# Substitutions in a minibinder against a DUF669 domain-containing protein

The target was a DUF669 domain-containing protein from a marine sediment metagenome, possibly one domain of a larger chain.

Target sequence: MPFIDMGKEFGNVKEVPLAPEAEYDLRVTDVEEPPGKSYVQATIEITGTDFKNFNHFVNLPNKEKDDRTDEEKSREPGTTAFNKMIFVKRFLVLFGIPFEKNGFNPKDFLGATARAGLTQSVSQNGMRNNNISLPPLPEEG

Its site combined a nonpolar helix end (V93, L94), the following loop (G96 to F99), strand residues including E23, T113 and R115, and a proline-rich loop running from P135 into an acidic tail. The binder had 68 residues, forming two helices joined by a loop.

Starting binder: SRYSERQVGILRVALAERRAELRELSRELAEVLRGGEHTTPAGKAVVTAYMRTYNRIMITERLLRESQ

Structure prediction before any mutation:
């Protein structure tokens, strides 16, 4: 079999470290609403560190149809739209992003900051990722 | 690793104190949210304190579970 030449730097290639689980200062550096998707994608910078930026997906309720998988539908007799609204609100509050009774503007994400905890998880492709901790908000007192 | 009975007692006292702090921060954050003031520096400080205290409670609870 022929040798595969990866170049002289191959032997020095190293994994890019993931942020350890702790509190960090975060900033939204980019925001996208991809066509045909039911989420807003925010690019998160971990301010004052060398860790990679990561993506956070703000899932949006589908107003026209249930977008759950067949398995998810079998588990939840109600709608997931309410749960998505809860997590959207947690994100907006954490990042100090304004919202109205009926919604928000994704443009307001850009430049927004928060101090928050990060966790780690394994995605479906086996890659480890940082995630933003989104604690429950208090009930109205 | 296991904790002594004294160490468990310290953790339980700390947990109670953090829970009392969270109750007060919950009232403060509810007021901030009622006015939409989470967007202001003062409101953000309340959000940060609430989130920090919540996370510290979760950590203390985990340590107590590990103490068996």

Every structure and binding outcome here was predicted by computation, and none was measured. Each variant was made from, and compared with, the best design so far, called the baseline.

## A30→R

A30→R seemed to enhance predicted affinity. The alanine, in the binder's first helix, had only grazed target P138, E139 and G141. Arginine lay against P138 and E140 and hydrogen-bonded to the backbone of E139, while binder T48 and Y50 picked up target R115 and L137, respectively. A long, positive side chain plausibly suited the acidic tail, although no salt bridge appeared. This variant became the baseline.

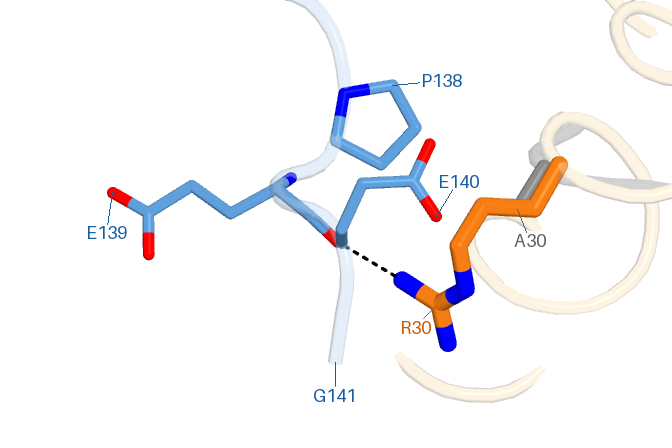
A30→R is shown near target P138 to G141, with the old side chain gray, the new one orange and target residues blue. In every panel, a dashed line is a polar contact in that particular model; the text follows the consensus of the predictions, so the two can differ.

## T39→I

With T39→I, predicted affinity worsened sharply. The threonine, in the binder's connecting loop, had rested on target G96 and P98. Isoleucine replaces its hydroxyl with a larger hydrocarbon group, which the loop may have accommodated poorly, but the variant could not be placed reliably enough to tell. It was discarded.

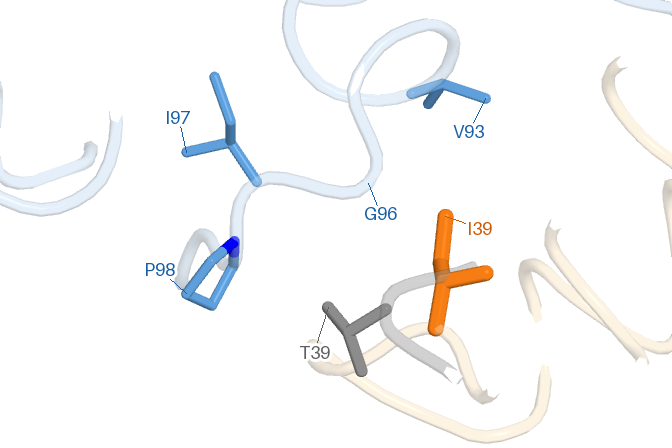
T39→I is shown with target V93, G96, I97 and P98.

## S26→V, K44→A and M51→S

Modelled binding after S26→V, K44→A and M51→S was reduced. Valine in the first helix sat more fully against target P138 than serine had. In the second helix, however, alanine lost the lysine's hydrogen bonds to target T113, and serine merely brushed target L94, R115 and P135, where methionine had pressed on P135. Binder Y50 also lost target L137. Shortening these side chains probably cost more than valine added, though the effects could not be separated. None was kept.

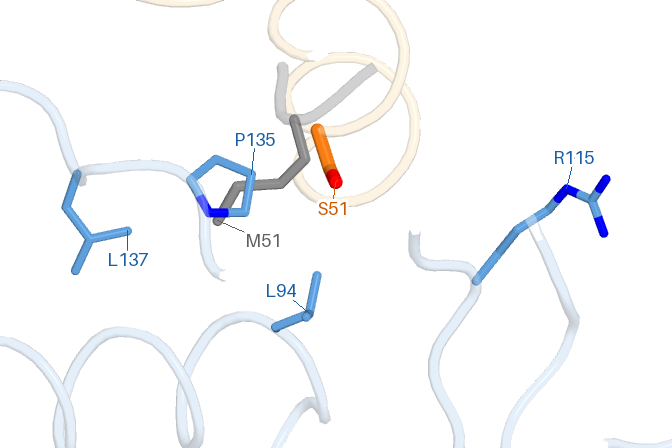
M51→S is shown with target L94, R115, P135 and L137.

## N55→F

Relative to the baseline, N55→F left the predicted association essentially unaltered. Asparagine in the second helix had skimmed target S133 and P135, whereas phenylalanine covered A22, E23, G117 and S133. Binder M51 gained target L94, and binder R62 formed a salt bridge with target E21. Meanwhile, binder R30 lost its backbone hydrogen bond, and binder T39 and T48 lost target G96 and R115, respectively. Gains and losses may have cancelled, and the baseline stayed.

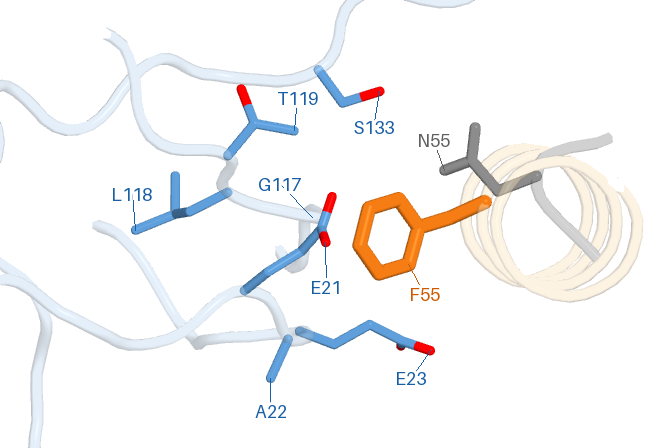
N55→F is shown with target E21 to E23, G117 to T119 and S133.

## R18→Y

The predicted affinity conferred by R18→Y exceeded that of the baseline. Neither residue at this first-helix position touched the target consistently, so the contacts did not explain the gain. Y18 joined R30 in the new baseline.

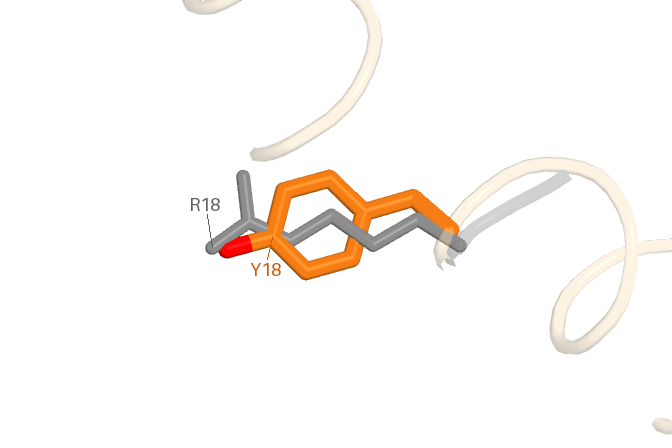
R18→Y is shown, with no target residue close enough to draw.

## K44→R, M51→F and N55→F

Together, K44→R, M51→F and N55→F seemed to raise predicted affinity. Binder K44 had hydrogen-bonded only to target T113. Arginine bonded to the backbones of V93, L94 and T113 and lay against F95 and G96. Its guanidinium group can donate hydrogen bonds in several directions, which probably suited the carbonyls exposed at a helix end.

Binder F51 reached target L94 and L137 as well as the methionine's partner, P135, placing a broad ring among nonpolar side chains. Binder F55 traded the asparagine's hydrogen bond to target S133, present in this baseline, for coverage of A22, E23, G117 and S133. Binder R56 replaced R52 in a salt bridge with target E23, and binder R62 paired with target E21, while binder T48 and Y50 lost target R115 and L137, respectively.

N55→F alone had been neutral on an earlier baseline, and the other substitutions were not isolated, so the credit belonged to the set. All three were carried forward.

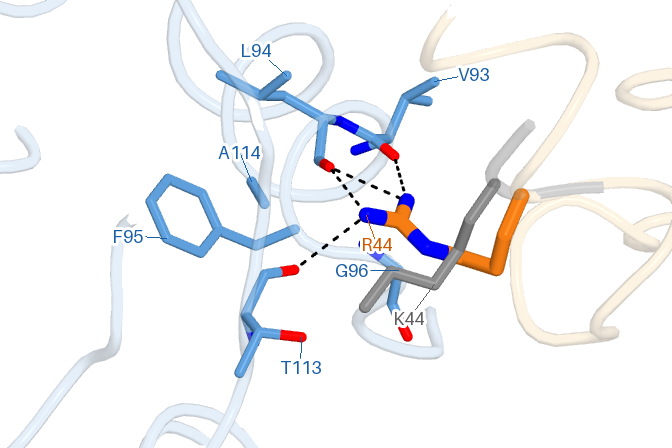
K44→R is shown with target V93 to G96, T113 and A114.

## G9→A, A16→V and T39→I

With G9→A, A16→V and T39→I, predicted affinity worsened. Binder positions 9 and 16, in the first helix, had no lasting target contact before or after. Isoleucine at 39 lost the threonine's hold on target P98. Neighbouring binder H38 lost target V93, G96 and its hydrogen bond to the I97 backbone, although binder E37 gained target F99. These changes pointed to the loop, without excluding a cost from the helix substitutions. The set was dropped.

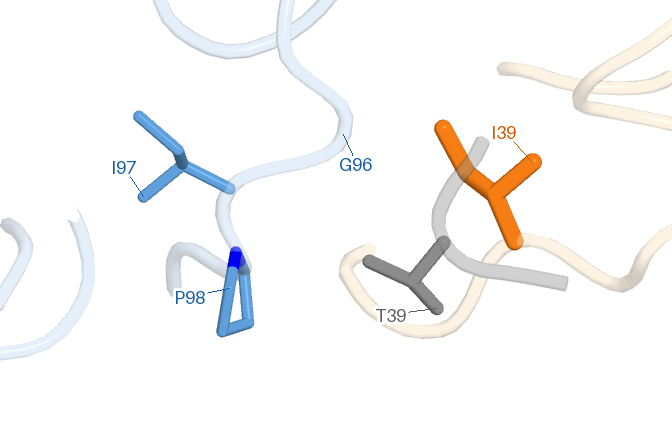
T39→I is shown with target G96, I97 and P98.

## T39→I on its own

Modelled binding after T39→I alone was reduced, though less severely than on the earlier baseline. Isoleucine left target P98 and only grazed V93. Binder H38 lost the same contacts as in the preceding variant, and binder E37 again gained target F99. This substitution was therefore enough to disturb the modelled loop, suggesting that threonine's size or hydroxyl helped position H38. T39 stayed.

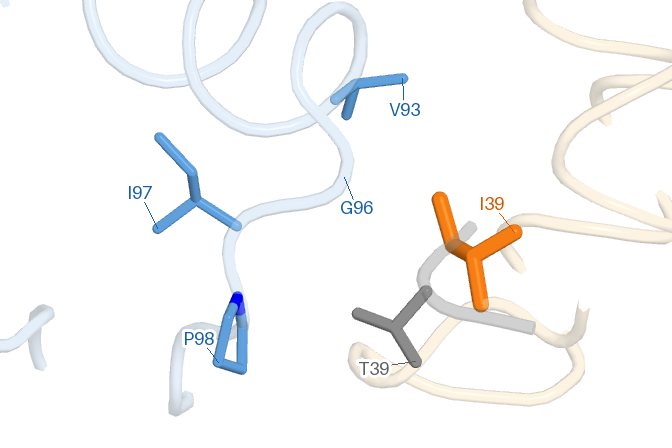
T39→I is shown beside target V93 and G96 to P98.

## S1→Q

Relative to the baseline, S1→Q did not appreciably alter the predicted association. Both polar residues, at the binder's amino terminus, lacked a regular target partner, so the extra length apparently had nothing to act on. It was not adopted.

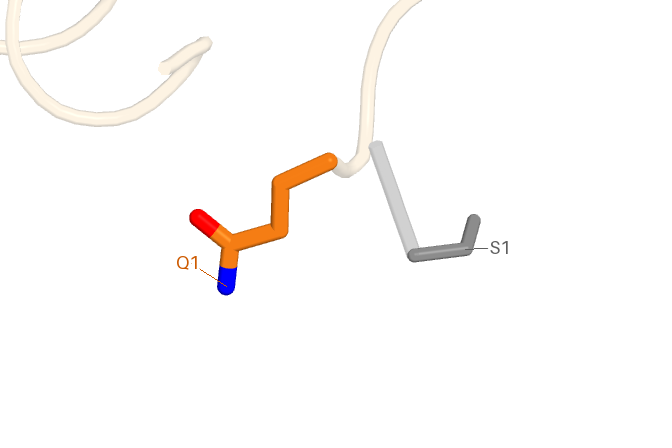
S1→Q is shown with the old binder laid onto the new pose and no target residue near enough to draw.

## R44→V

The predicted affinity conferred by R44→V trailed far behind the baseline's, and no dependable binding arrangement emerged. Valine is short and has no side-chain donors, so it could not reproduce the arginine's hydrogen bonds to the backbones of target V93, L94 and T113. This single substitution suggested that reach and hydrogen bonding mattered greatly here. R44 was retained.

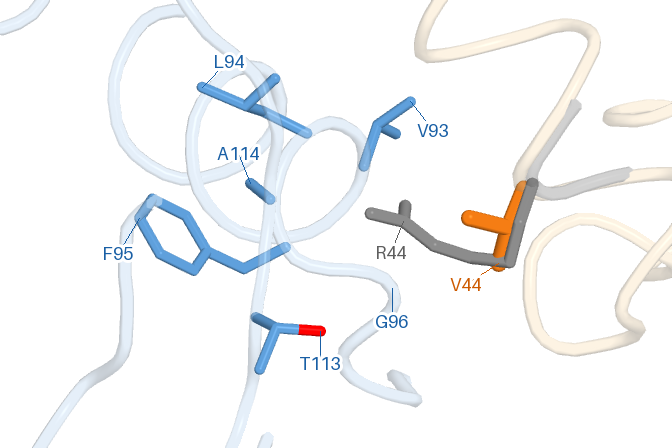
R44→V is shown on the earlier design's pose, with target V93 to G96, T113 and A114.

## L33→S

L33→S seemed to diminish predicted affinity. Leucine in the first helix had leaned on target V93, while serine made no persistent contact. The small polar side chain probably left a hydrophobic patch uncovered, and L33 was kept.

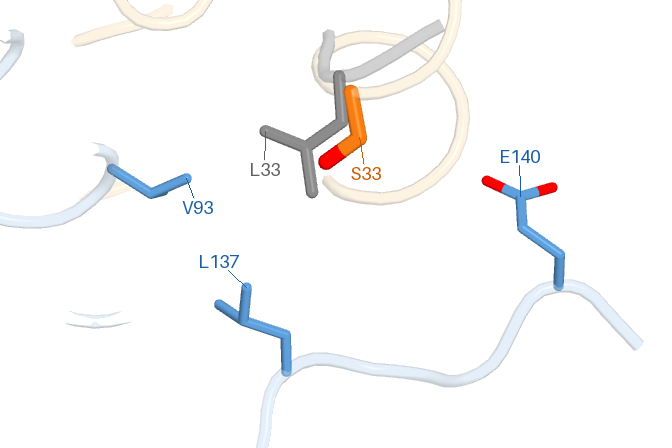
L33→S is shown with target V93, L137 and E140.

## E17→A

With E17→A, predicted affinity was roughly maintained. Neither residue engaged the target from this first-helix position, which was consistent with the negative charge being dispensable. The baseline did not change.

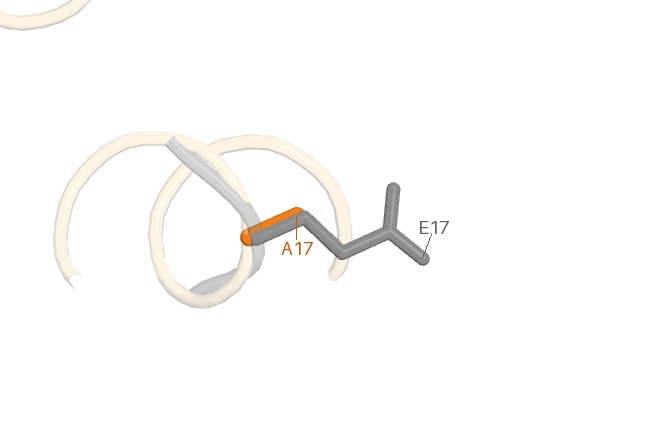
E17→A is shown, with no target residue within drawing range.

## V8→L

Modelled binding after V8→L was about unchanged. This exchange of nonpolar residues early in the first helix neither made nor broke a stable target contact, and it was not carried forward.

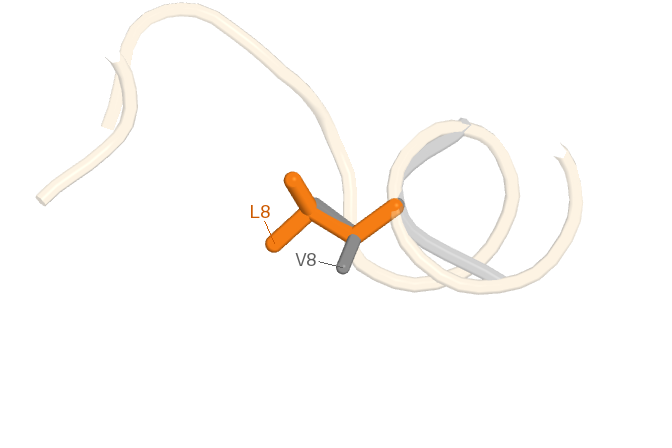
V8→L is shown without target residues, none being close enough.

## R44→D, F51→L and F55→L

Relative to the baseline, R44→D, F51→L and F55→L greatly weakened the predicted association, leaving no trustworthy model of the complex. Aspartate offered a short, negative side chain where arginine had donated hydrogen bonds to the target backbone. The leucines stayed hydrophobic but lacked the flat rings that had covered the target around P135 and G117. Given R44→V, losing arginine might have been sufficient, so the leucines' own effect remained unknown. All were discarded.

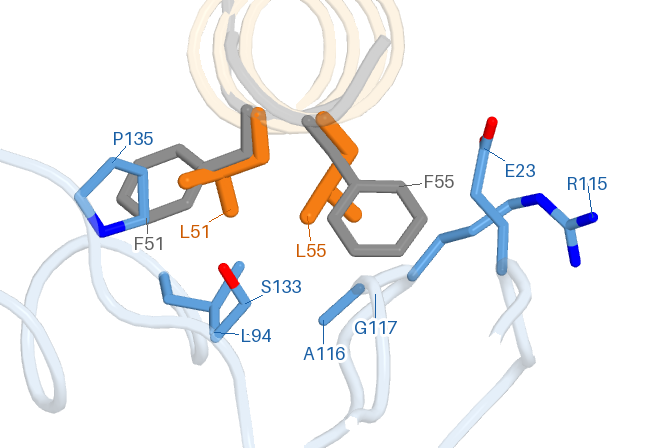
F51→L and F55→L are shown on the earlier design's pose, with target E23, L94, R115 to G117, S133 and P135.

## L63→A

The predicted affinity conferred by L63→A about equalled the baseline's. Neither residue, late in the second helix, kept contact with the target, so trimming the side chain apparently cost the interface little. The baseline stood.

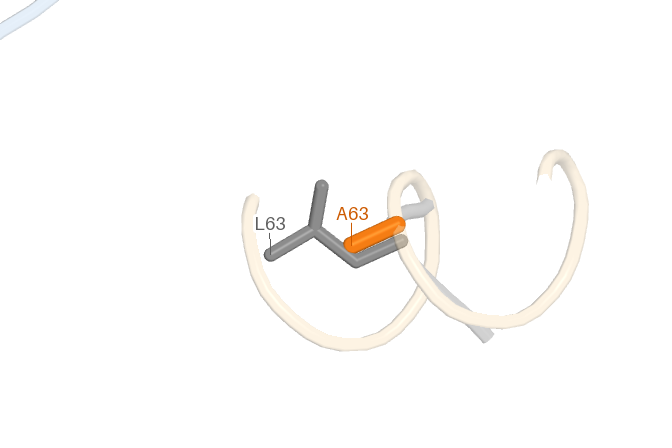
L63→A is shown, with no target residue near enough to include.

## E31→P

E31→P seemed to leave predicted affinity intact. Neither residue held on to the target, but binder R30 regained its hydrogen bond to the target E139 backbone, binder L33 gained target L137 and P138, and binder V47 lost target L94. Proline often bends a helix, and any such adjustment here apparently brought no net benefit. It was not adopted.

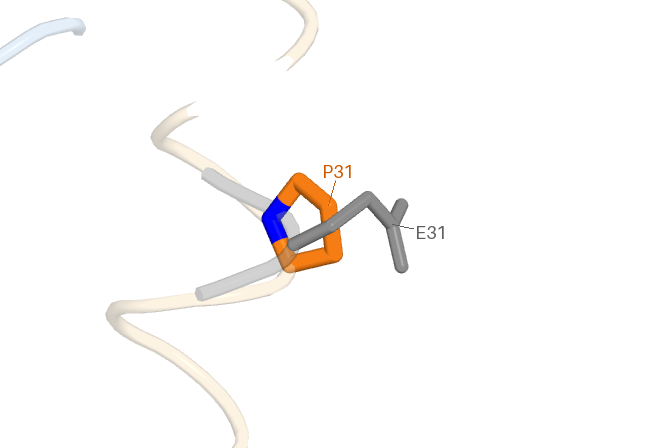
E31→P is shown, with no target residue close enough to appear.

## R44→Y, R52→Y and F55→Y

With R44→Y, R52→Y and F55→Y, predicted affinity fell steeply, and the binder's placement became uncertain. Tyrosine at binder position 44 offered bulk but only a hydroxyl in place of the guanidinium. At 52 it removed a positive charge beside target E23, and at 55 it added a hydroxyl to the ring that had covered target A22 and G117. Losing R44 was again a plausible cause, though not isolated. None was kept.

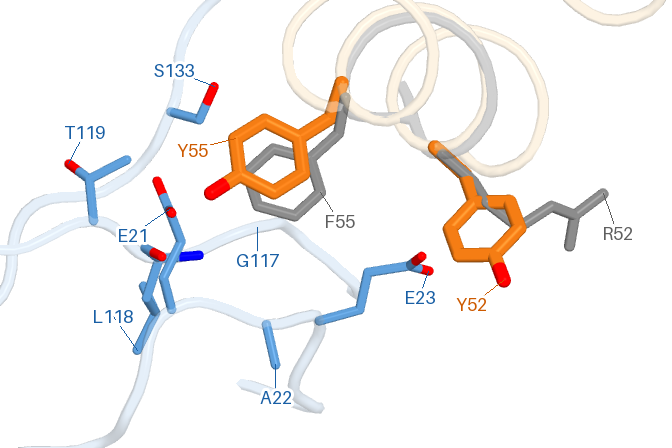
R52→Y and F55→Y are shown on the earlier design's pose, with target E21 to E23, G117 to T119 and S133.

## The final design

The best design carried R18→Y, A30→R, K44→R, M51→F and N55→F. Its predicted binding was far better than the starting binder's, and its interface was modelled with confidence.

Final binder: SRYSERQVGILRVALAEYRAELRELSRELREVLRGGEHTTPAGRAVVTAYFRTYFRIMITERLLRESQ

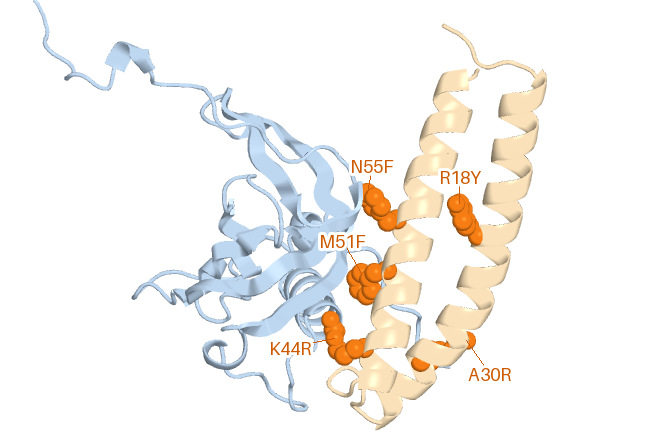
The final complex is shown with the target pale blue, the binder pale orange and side chains that differ from the start as orange spheres.

## What the target wants from a binder

The predictions favored a long hydrogen-bond donor at binder position 44, with arginine reaching the backbones of target V93, L94 and T113. Around it, they favored nonpolar cover: binder L33 on target V93, binder V47 on target V93 and L94, and binder F51 between target L94, P135 and L137. Binder L29, Y50 and Y54 lined the target's prolines, though they were never varied. In the binder's loop, T39 appeared to help H38 hold the target I97 backbone.

Toward the edges, the models favored arginine at binder position 30 beside the acidic tail. The best design also placed binder R52 and R56 by target E23, binder R62 by target E21, and binder F55 over target A22 and G117, although none was shown to help on its own. Binder Y18 was favored for reasons the contacts did not reveal.

The predictions argued against isoleucine at binder position 39, serine at 33, and valine at 44, where alanine, aspartate and tyrosine also appeared only in poorer combinations. The substitutions tried at binder positions 1, 8, 17, 31 and 63 made little difference to expected binding.